Biochemist: The target is the diversity-generating retroelement protein Avd from Selenomonas sp.

Target sequence: MNEEEQVSREEMAEHLARKEPALQIMNKDYENQRAQTFAHAHNPLILRTKLTELAEYSHIALQQFPKRERFILCADIKNAVFDALKLTIRMERRYHKKTTLQDIDVEIDFLRVLIRESCNLGYITPSHSRDWMRHVDECGAILGGLMKYFNNR

Starting minibinder: RLSRRKRRGIRKVLERIRRIYDRSSSDSDDDEEDERVFRRFRRRAARAVEAFLESSGSDDDRPDLAKFIVRVLKISRQFVRDRAELARRRR

Here is the predicted structure of the unmutated complex.
């Protein structure tokens, strides 16, 4: 039910986007501006792609962590990234996305705290922590755009 | 009433506690000292959850979430240290 409603809204959004050019003489500047706005705000594939890249980065970064953290900090970091990715896939399939986007935001916040703590404990350098955090912040920026778009409903 | 952030934060900590418990209880489960260390861990974790639940966070509970995460990480590390010390003394 909720997935069918999600698909229906996405189909309507695509329908309206196609009709907009058909209802007006095509303006190249308008199309370019609209495409950039739509891609930034409405393309969940960008978020999934960036979270996948974050997962790959995090996997490598965690290899240097001490064995005593394997079932504590390392597991928490892996689970936060995996849960964010799982929630993103769920968000793609749901009609009402607001609460799922909020849940992704929590996982991103959780991950920021864990990376900061990893640096405080000396497992990664401050330079490594900033680079890892940059990957997280890219995901957060895309998420923020999605949240702003869907909050306006 | 629990915000989505508090609900998810608590769930993640409970999952961590379950992981630690499952790994610990498979090694030695009859020693009174092991039970005492585990009870201390559970009590400290419960107090951390209670403090997180009592925090004012209807508008912005990010600082409360961060404090909660760090506190439970410290408690979890202390538990692992306490278990390792018991194992060392038994040699």
């Amino acid at each position: 039910m909720n997935e069918e409603e999600q698909v229906s809204r996405e189909e309507m959004a695509e329908h309206l986007a196609r009709k907009e050019p058909a209802l007006q003489i095509m303006n190249k500047d308008y199309e370019n501006q609209r495409a950039q706005t739509f891609a930034h705000a409405h393309n969940p594939l960008i978020l999934r792609t960036k979270l996948t890249e974050l997962a790959e980065y995090s996997h490598i970064a965690l290899q240097q962590f001490p064995k005593r953290e394997r079932f504590i900090l390392c597991a928490d970091i892996k689970n936060a990234v995996f849960d964010a990715l799982k929630l993103t896939i769920r968000m793609e399939r749901r009609y009402h996305k607001k609460t799922t986007l909020q849940d992704i935001d929590v996982e991103i916040d959780f991950l920021r705290v864990l990376i900061r703590e990893s640096c405080n404990l000396g497992y990664i350098t401050p330079s490594h922590s900033r680079d890892w955090m940059r990957h997280v912040d890219e995901c957060g920026a895309i998420l923020g755009g999605l949240m702003k778009y869907f909050n306006n409903r | 009433r629990l915000s989505r952030r508090k609900r998810r934060g608590i769930r993640k900590v409970l999952e961590r506690i379950r992981r630690i418990y499952d790994r610990s209880s498979s090694d030695s489960d009859d020693d009174e000292e092991d039970e005492r260390v585990f009870r201390r861990f559970r009590r400290r974790a419960a107090r951390a959850v209670e403090a997180f639940l009592e925090s004012s966070g209807s508008d912005d509970d990010r600082p409360d979430l961060a404090k909660f995460i760090v506190r439970v990480l410290k408690i979890s590390r202390q538990f692992v240290r306490d278990r390792a010390e018991l194992a060392r003394r038994r040699r």

Structural biologist: All structures and outcomes here come from computation, not from experiment.

Biochemist: What does R77M do to the binder?

Structural biologist: Predicted affinity decreases sharply. R77, in helix 3, forms salt bridges with the target's E69 and E117 and rests against L121. Methionine offers these glutamates neither charge nor a good hydrogen bond, which may explain why no reliable binding arrangement emerges.

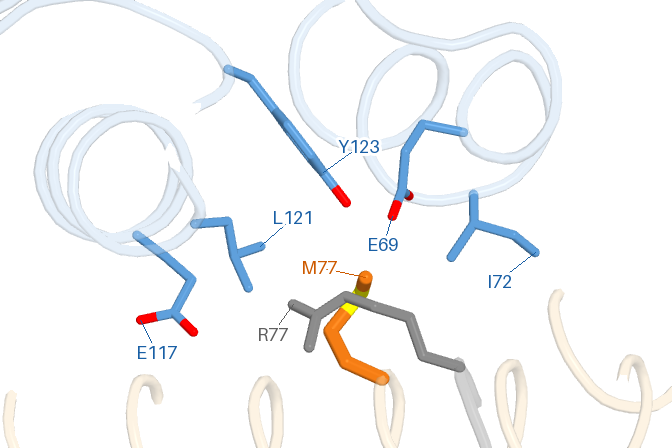
R77M near target E69, E117 and L121, with the old side chain gray, the new one orange and target residues blue. In every panel, a dashed line is a polar contact in that particular model; the description keeps to bonds found in a majority of the models.

Biochemist: How does R4E+R19M+L73D+S76D compare with the start?

Structural biologist: It is strongly disfavored by the calculation and cannot be placed with confidence. In helix 1, R4 and R19 had paired with target D103 and D76; in helix 3, L73 and S76 had touched target L73, E117 and I72. Adding acids against an acidic surface probably hurts, though no swap is isolated.

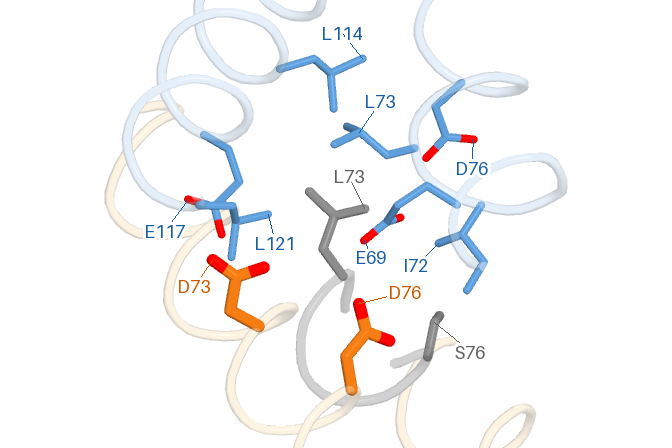
L73D+S76D laid onto the earlier pose, near target I72, L73, D76 and E117.

Biochemist: And R8Y?

Structural biologist: The modelled interaction gets stronger, making this the running best. In helix 1, R8 formed salt bridges with target D103 and E107. Tyrosine still lies against both and V106, hydrogen-bonds to E107 and also reaches L87. The ring seems to suit this partly hydrophobic patch, even though R19 loses its pairing with target D76.

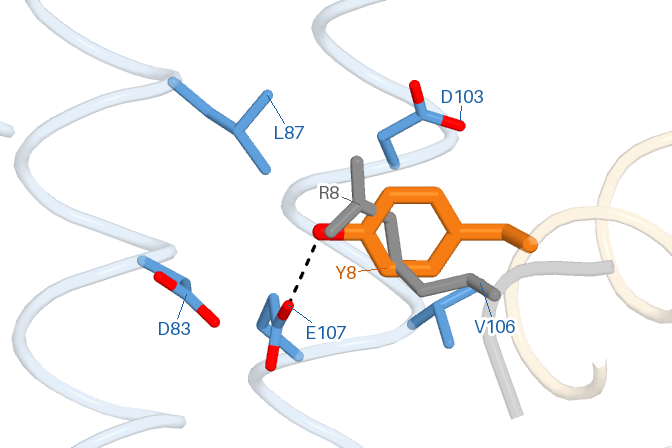
R8Y beside target L87, D103, V106 and E107.

Biochemist: With Y8 in place, what about R4H?

Structural biologist: It is computed to be unfavorable. Like arginine, histidine touches target T99 and Q102 and hydrogen-bonds to the T99 backbone, but the salt bridge to D103 becomes a hydrogen bond. The lost charge may be the cost.

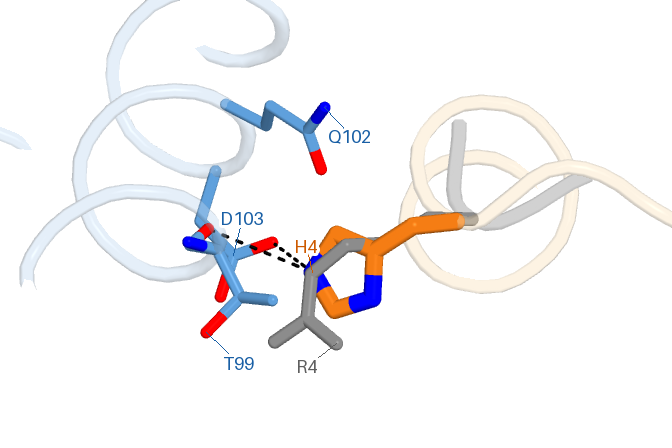
R4H beside target T99, Q102 and D103.

Biochemist: What comes of Y8E+V70Y?

Structural biologist: The modelled interaction gets much weaker. Glutamate gives up target L87 and E107 and brings its negative charge near D103, a plausible cause. However, helix 3 changes too, with Y70 settling against target V113, which valine only grazed.

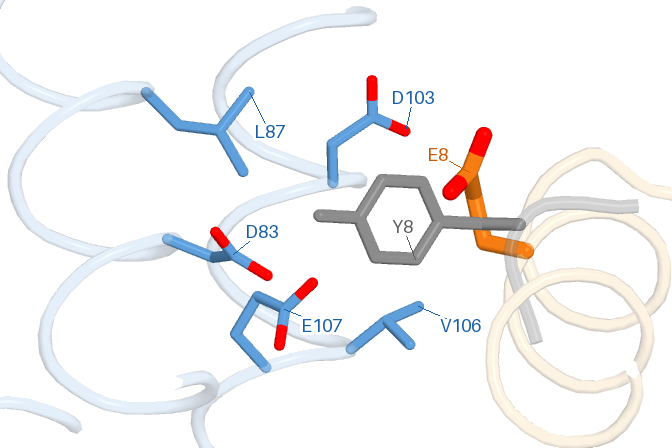
Y8E near target L87, D103, V106 and E107.

Biochemist: And R23D+L53I+I69T+V70L?

Structural biologist: Predicted affinity is essentially unchanged, so the running best stays. Position 23 in helix 1 loses target F71, while position 53 in helix 2 makes no lasting contact either way. In helix 3, T69 keeps target F110 and V113 and adds L114, and L70 sits more fully on V113 and E117. Gains and losses may cancel.

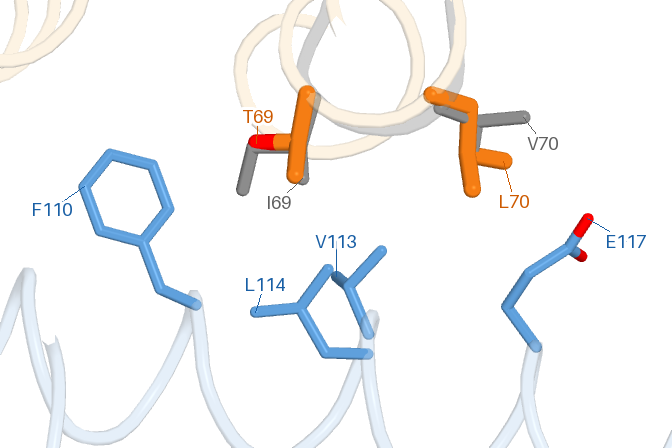
I69T+V70L beside target F110, V113, L114 and E117.

Biochemist: How does R4K fare?

Structural biologist: The calculation disfavors it. Lysine hydrogen-bonds to target T99 but loses Q102 and the D103 salt bridge. Positive charge alone apparently cannot replace arginine's reach and broad hydrogen-bonding tip.

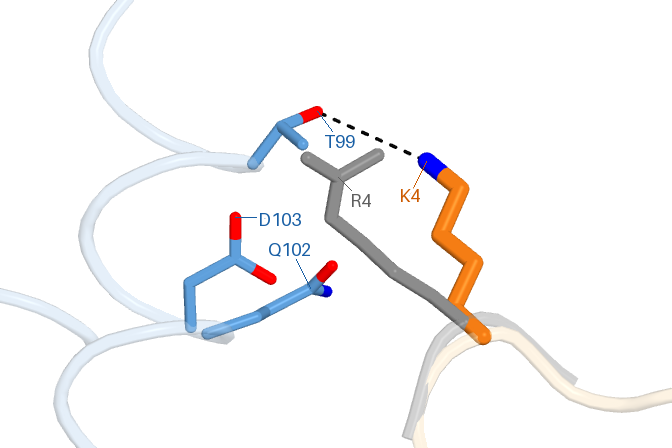
R4K beside target T99, Q102 and D103.

Biochemist: What about Y8N+R16L+V70H+V80D?

Structural biologist: Predicted affinity decreases greatly, with no dependable pose. The mutant removes the Y8 ring and helix 1's R16 salt bridge to target D76. In helix 3, it alters the lightly engaged V70 and puts an acid where V80 met target I72. Any of these could contribute.

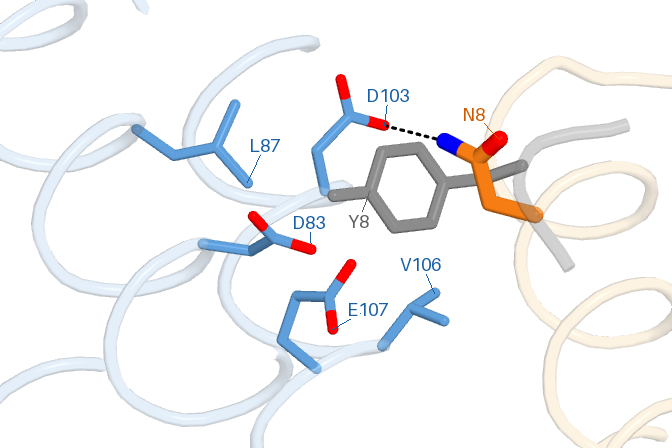
Y8N near target L87, D103, V106 and E107.

Biochemist: And I20F+S24V?

Structural biologist: This pair is computed to be favorable and becomes the running best. Neither helix 1 position had a persistent target contact. F20 now brushes the target's loop residues F71 and I72, while V24 stays clear. Extra hydrophobic contact or a steadier helix might help, but such light contact explains little.

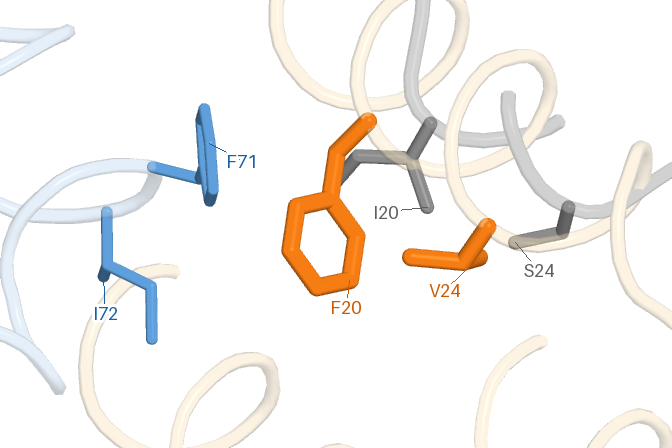
I20F+S24V near target F71 and I72.

Biochemist: Carrying Y8, F20 and V24, what does K12E+A66H do?

Structural biologist: It is computed to be highly unfavorable. K12, in helix 1, paired with target D83 and E107; glutamate sets a like charge beside both. Position 66 in helix 3 touches target V113 before and after, so repulsion is the likelier, though unproven, cause.

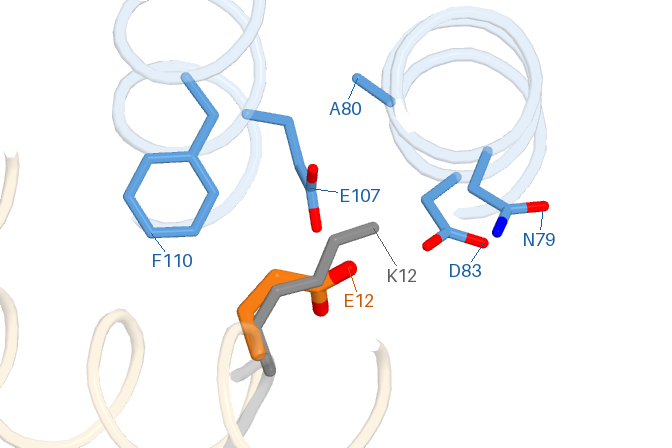
K12E beside target D83, E107 and F110.

Biochemist: What about I69T alone?

Structural biologist: The modelled interaction gets weaker. Threonine keeps target V113 and even adds F110, so the contacts do not account for it. Perhaps a polar hydroxyl suits this hydrophobic patch poorly, a cost the earlier combination could have masked.

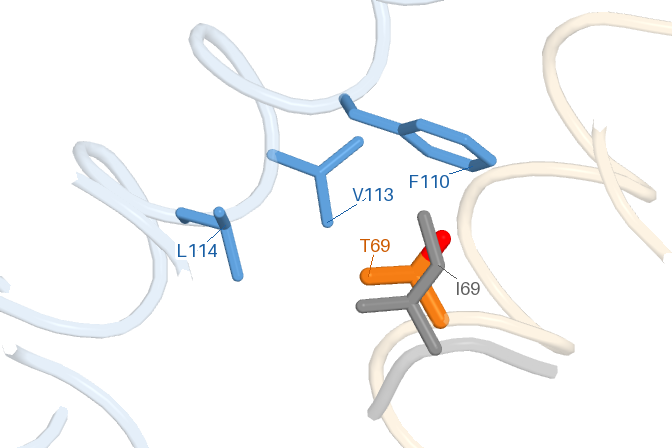
I69T beside target F110, V113 and L114.

Biochemist: And S76A+V80I?

Structural biologist: Predicted affinity decreases steeply. Among these helix 3 positions, 76 still rests on target I72 and 80 still only skims it. The contacts leave the drop unexplained.

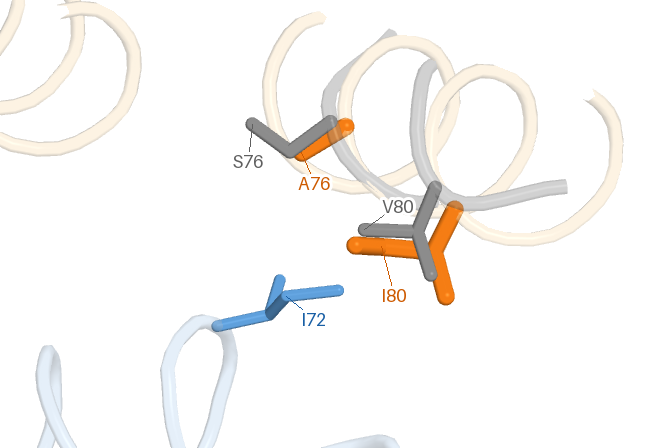
S76A+V80I beside target I72.

Biochemist: How does Y8G+F20M turn out?

Structural biologist: The calculation disfavors it heavily. Glycine retains only a faint touch on target V106 and can destabilize a helix, while M20 skims target F71 and I72 as phenylalanine did. Binder R77 also loses its salt bridge to target E117. I suspect the missing tyrosine matters most.

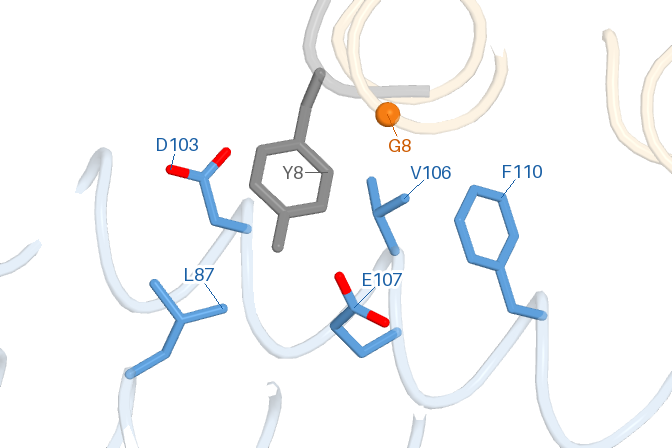
Y8G near target L87, D103, V106 and E107.

Biochemist: What about R4K+K12G+R23M+L73Y?

Structural biologist: The modelled interaction gets far weaker, and the binder's placement is uncertain. R4K was already disfavored, glycine removes K12's salt bridges, and methionine replaces the arginine on target F71. Tyrosine may also crowd the spot where leucine met target I72 and L73.

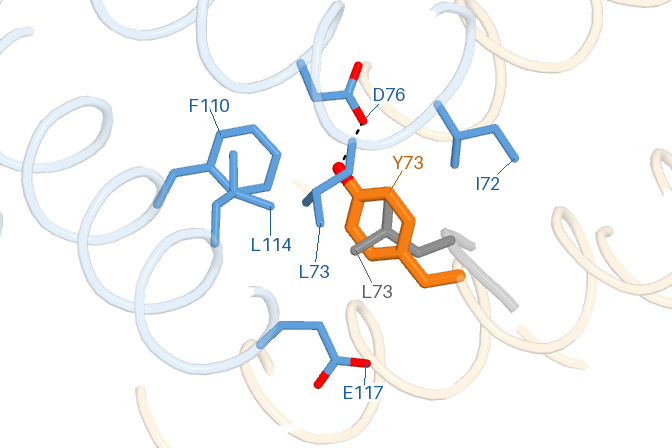
L73Y near target I72, L73, D76 and E117.

Biochemist: And R23K?

Structural biologist: The calculation is indifferent, so R23 stays. Both residues lie against target F71, which presumably accepts either long side chain.

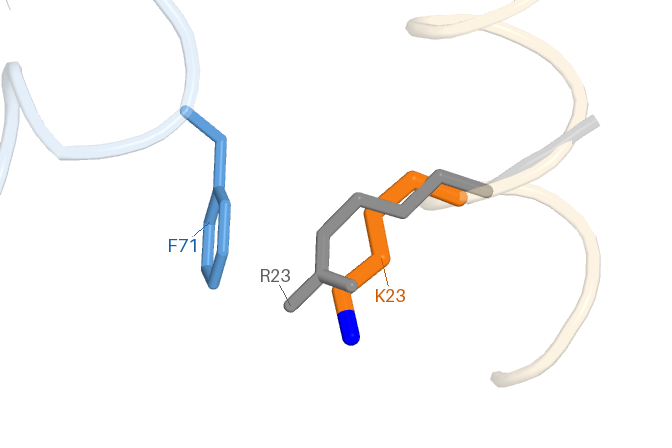
R23K beside target F71.

Biochemist: What does R62Q do?

Structural biologist: Predicted affinity hardly moves, and the swap is not kept. In helix 3, the salt bridge to target D109 shrinks to a glancing contact, suggesting that this pairing contributes little.

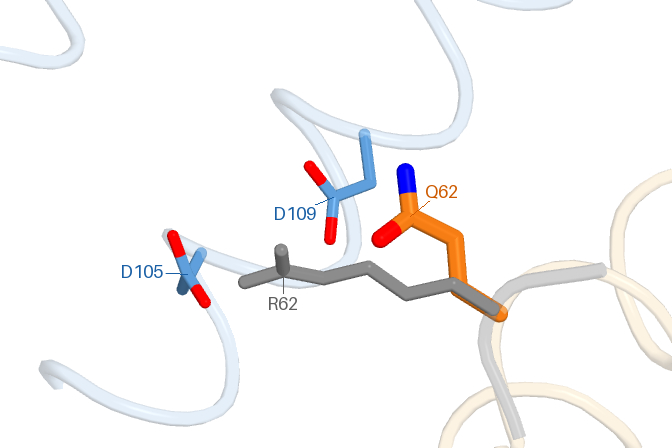
R62Q near target D105 and D109.

Biochemist: And R5K+Y8N+K12Y+R19L?

Structural biologist: It is computed to be very unfavorable, and no trustworthy pose results. All these swaps lie in helix 1, where R5 paired with target D105 and D109 and R19 grazed N79. Losing the Y8 ring and K12's charge together probably strips much of that helix's grip.

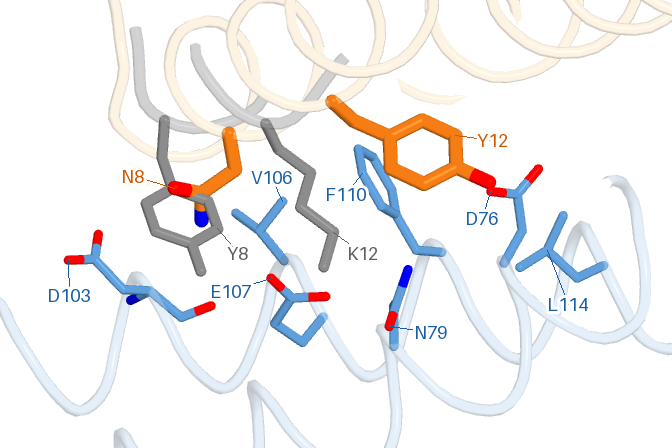
K12Y+Y8N laid onto the earlier pose, near target D103, V106, E107 and F110.

Biochemist: What about R4H+V13I+S76K+R77H?

Structural biologist: Predicted affinity increases, giving a new running best. Binder K76 keeps target I72 and adds a salt bridge to target D76. H77 trades arginine's salt bridges for a hydrogen bond to target E69 and contact with I72, while I13 in helix 1 stays on target F110. Binder R16 now pairs with target D83 and E107, as K12 releases E107. H4 hydrogen-bonds to target D103, but was disfavored alone, so the other swaps may compensate; none can be credited individually.

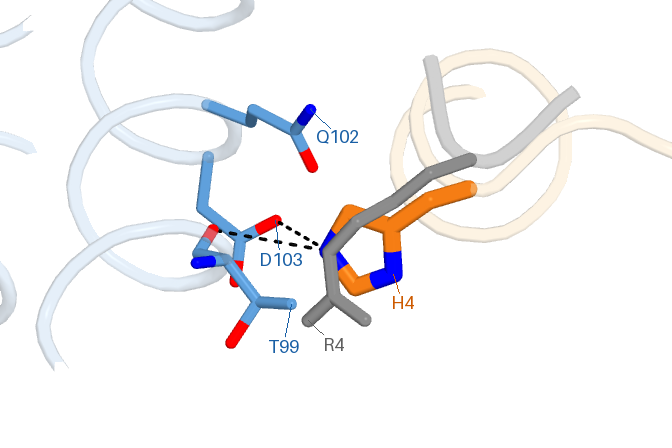
R4H beside target T99, Q102 and D103.

Biochemist: Which design is best overall?

Structural biologist: That last mutant, carrying R4H+R8Y+V13I+I20F+S24V+S76K+R77H relative to the start. Its interface is predicted with confidence, and its modelled interaction is much stronger than the original's.

Final sequence: RLSHRKRYGIRKILERIRRFYDRVSSDSDDDEEDERVFRRFRRRAARAVEAFLESSGSDDDRPDLAKFIVRVLKIKHQFVRDRAELARRRR

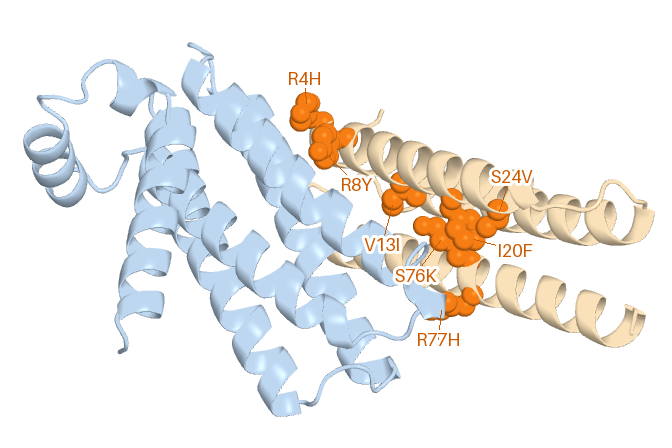
The final complex, with the target pale blue, the binder pale orange and side chains that differ from the start as orange spheres.

Biochemist: So what does this target want from a binder?

Structural biologist: The predictions favor positive charges facing its acidic residues, interspersed with hydrophobic contacts. In helix 1, that means tyrosine at 8 against target L87, V106 and E107, and basic residues at 5, 12 and 16 toward target D105, D109, D83 and E107. At 4, arginine is favored over lysine or histidine as single swaps, although the best design carries histidine. F20 with V24 is favored as a pair.

In helix 3, the models favor hydrophobic residues at 69 and 73, against target F110, V113 and L73. Lysine at 76 and a hydrogen-bond donor at 77 suit target D76 and E69, at least in combination. Positions 23 and 62 appear more tolerant. The predictions argue against methionine at 77, threonine alone at 69, the S76A+V80I pair, and mutants that remove the Y8 ring or put acids beside the target's own.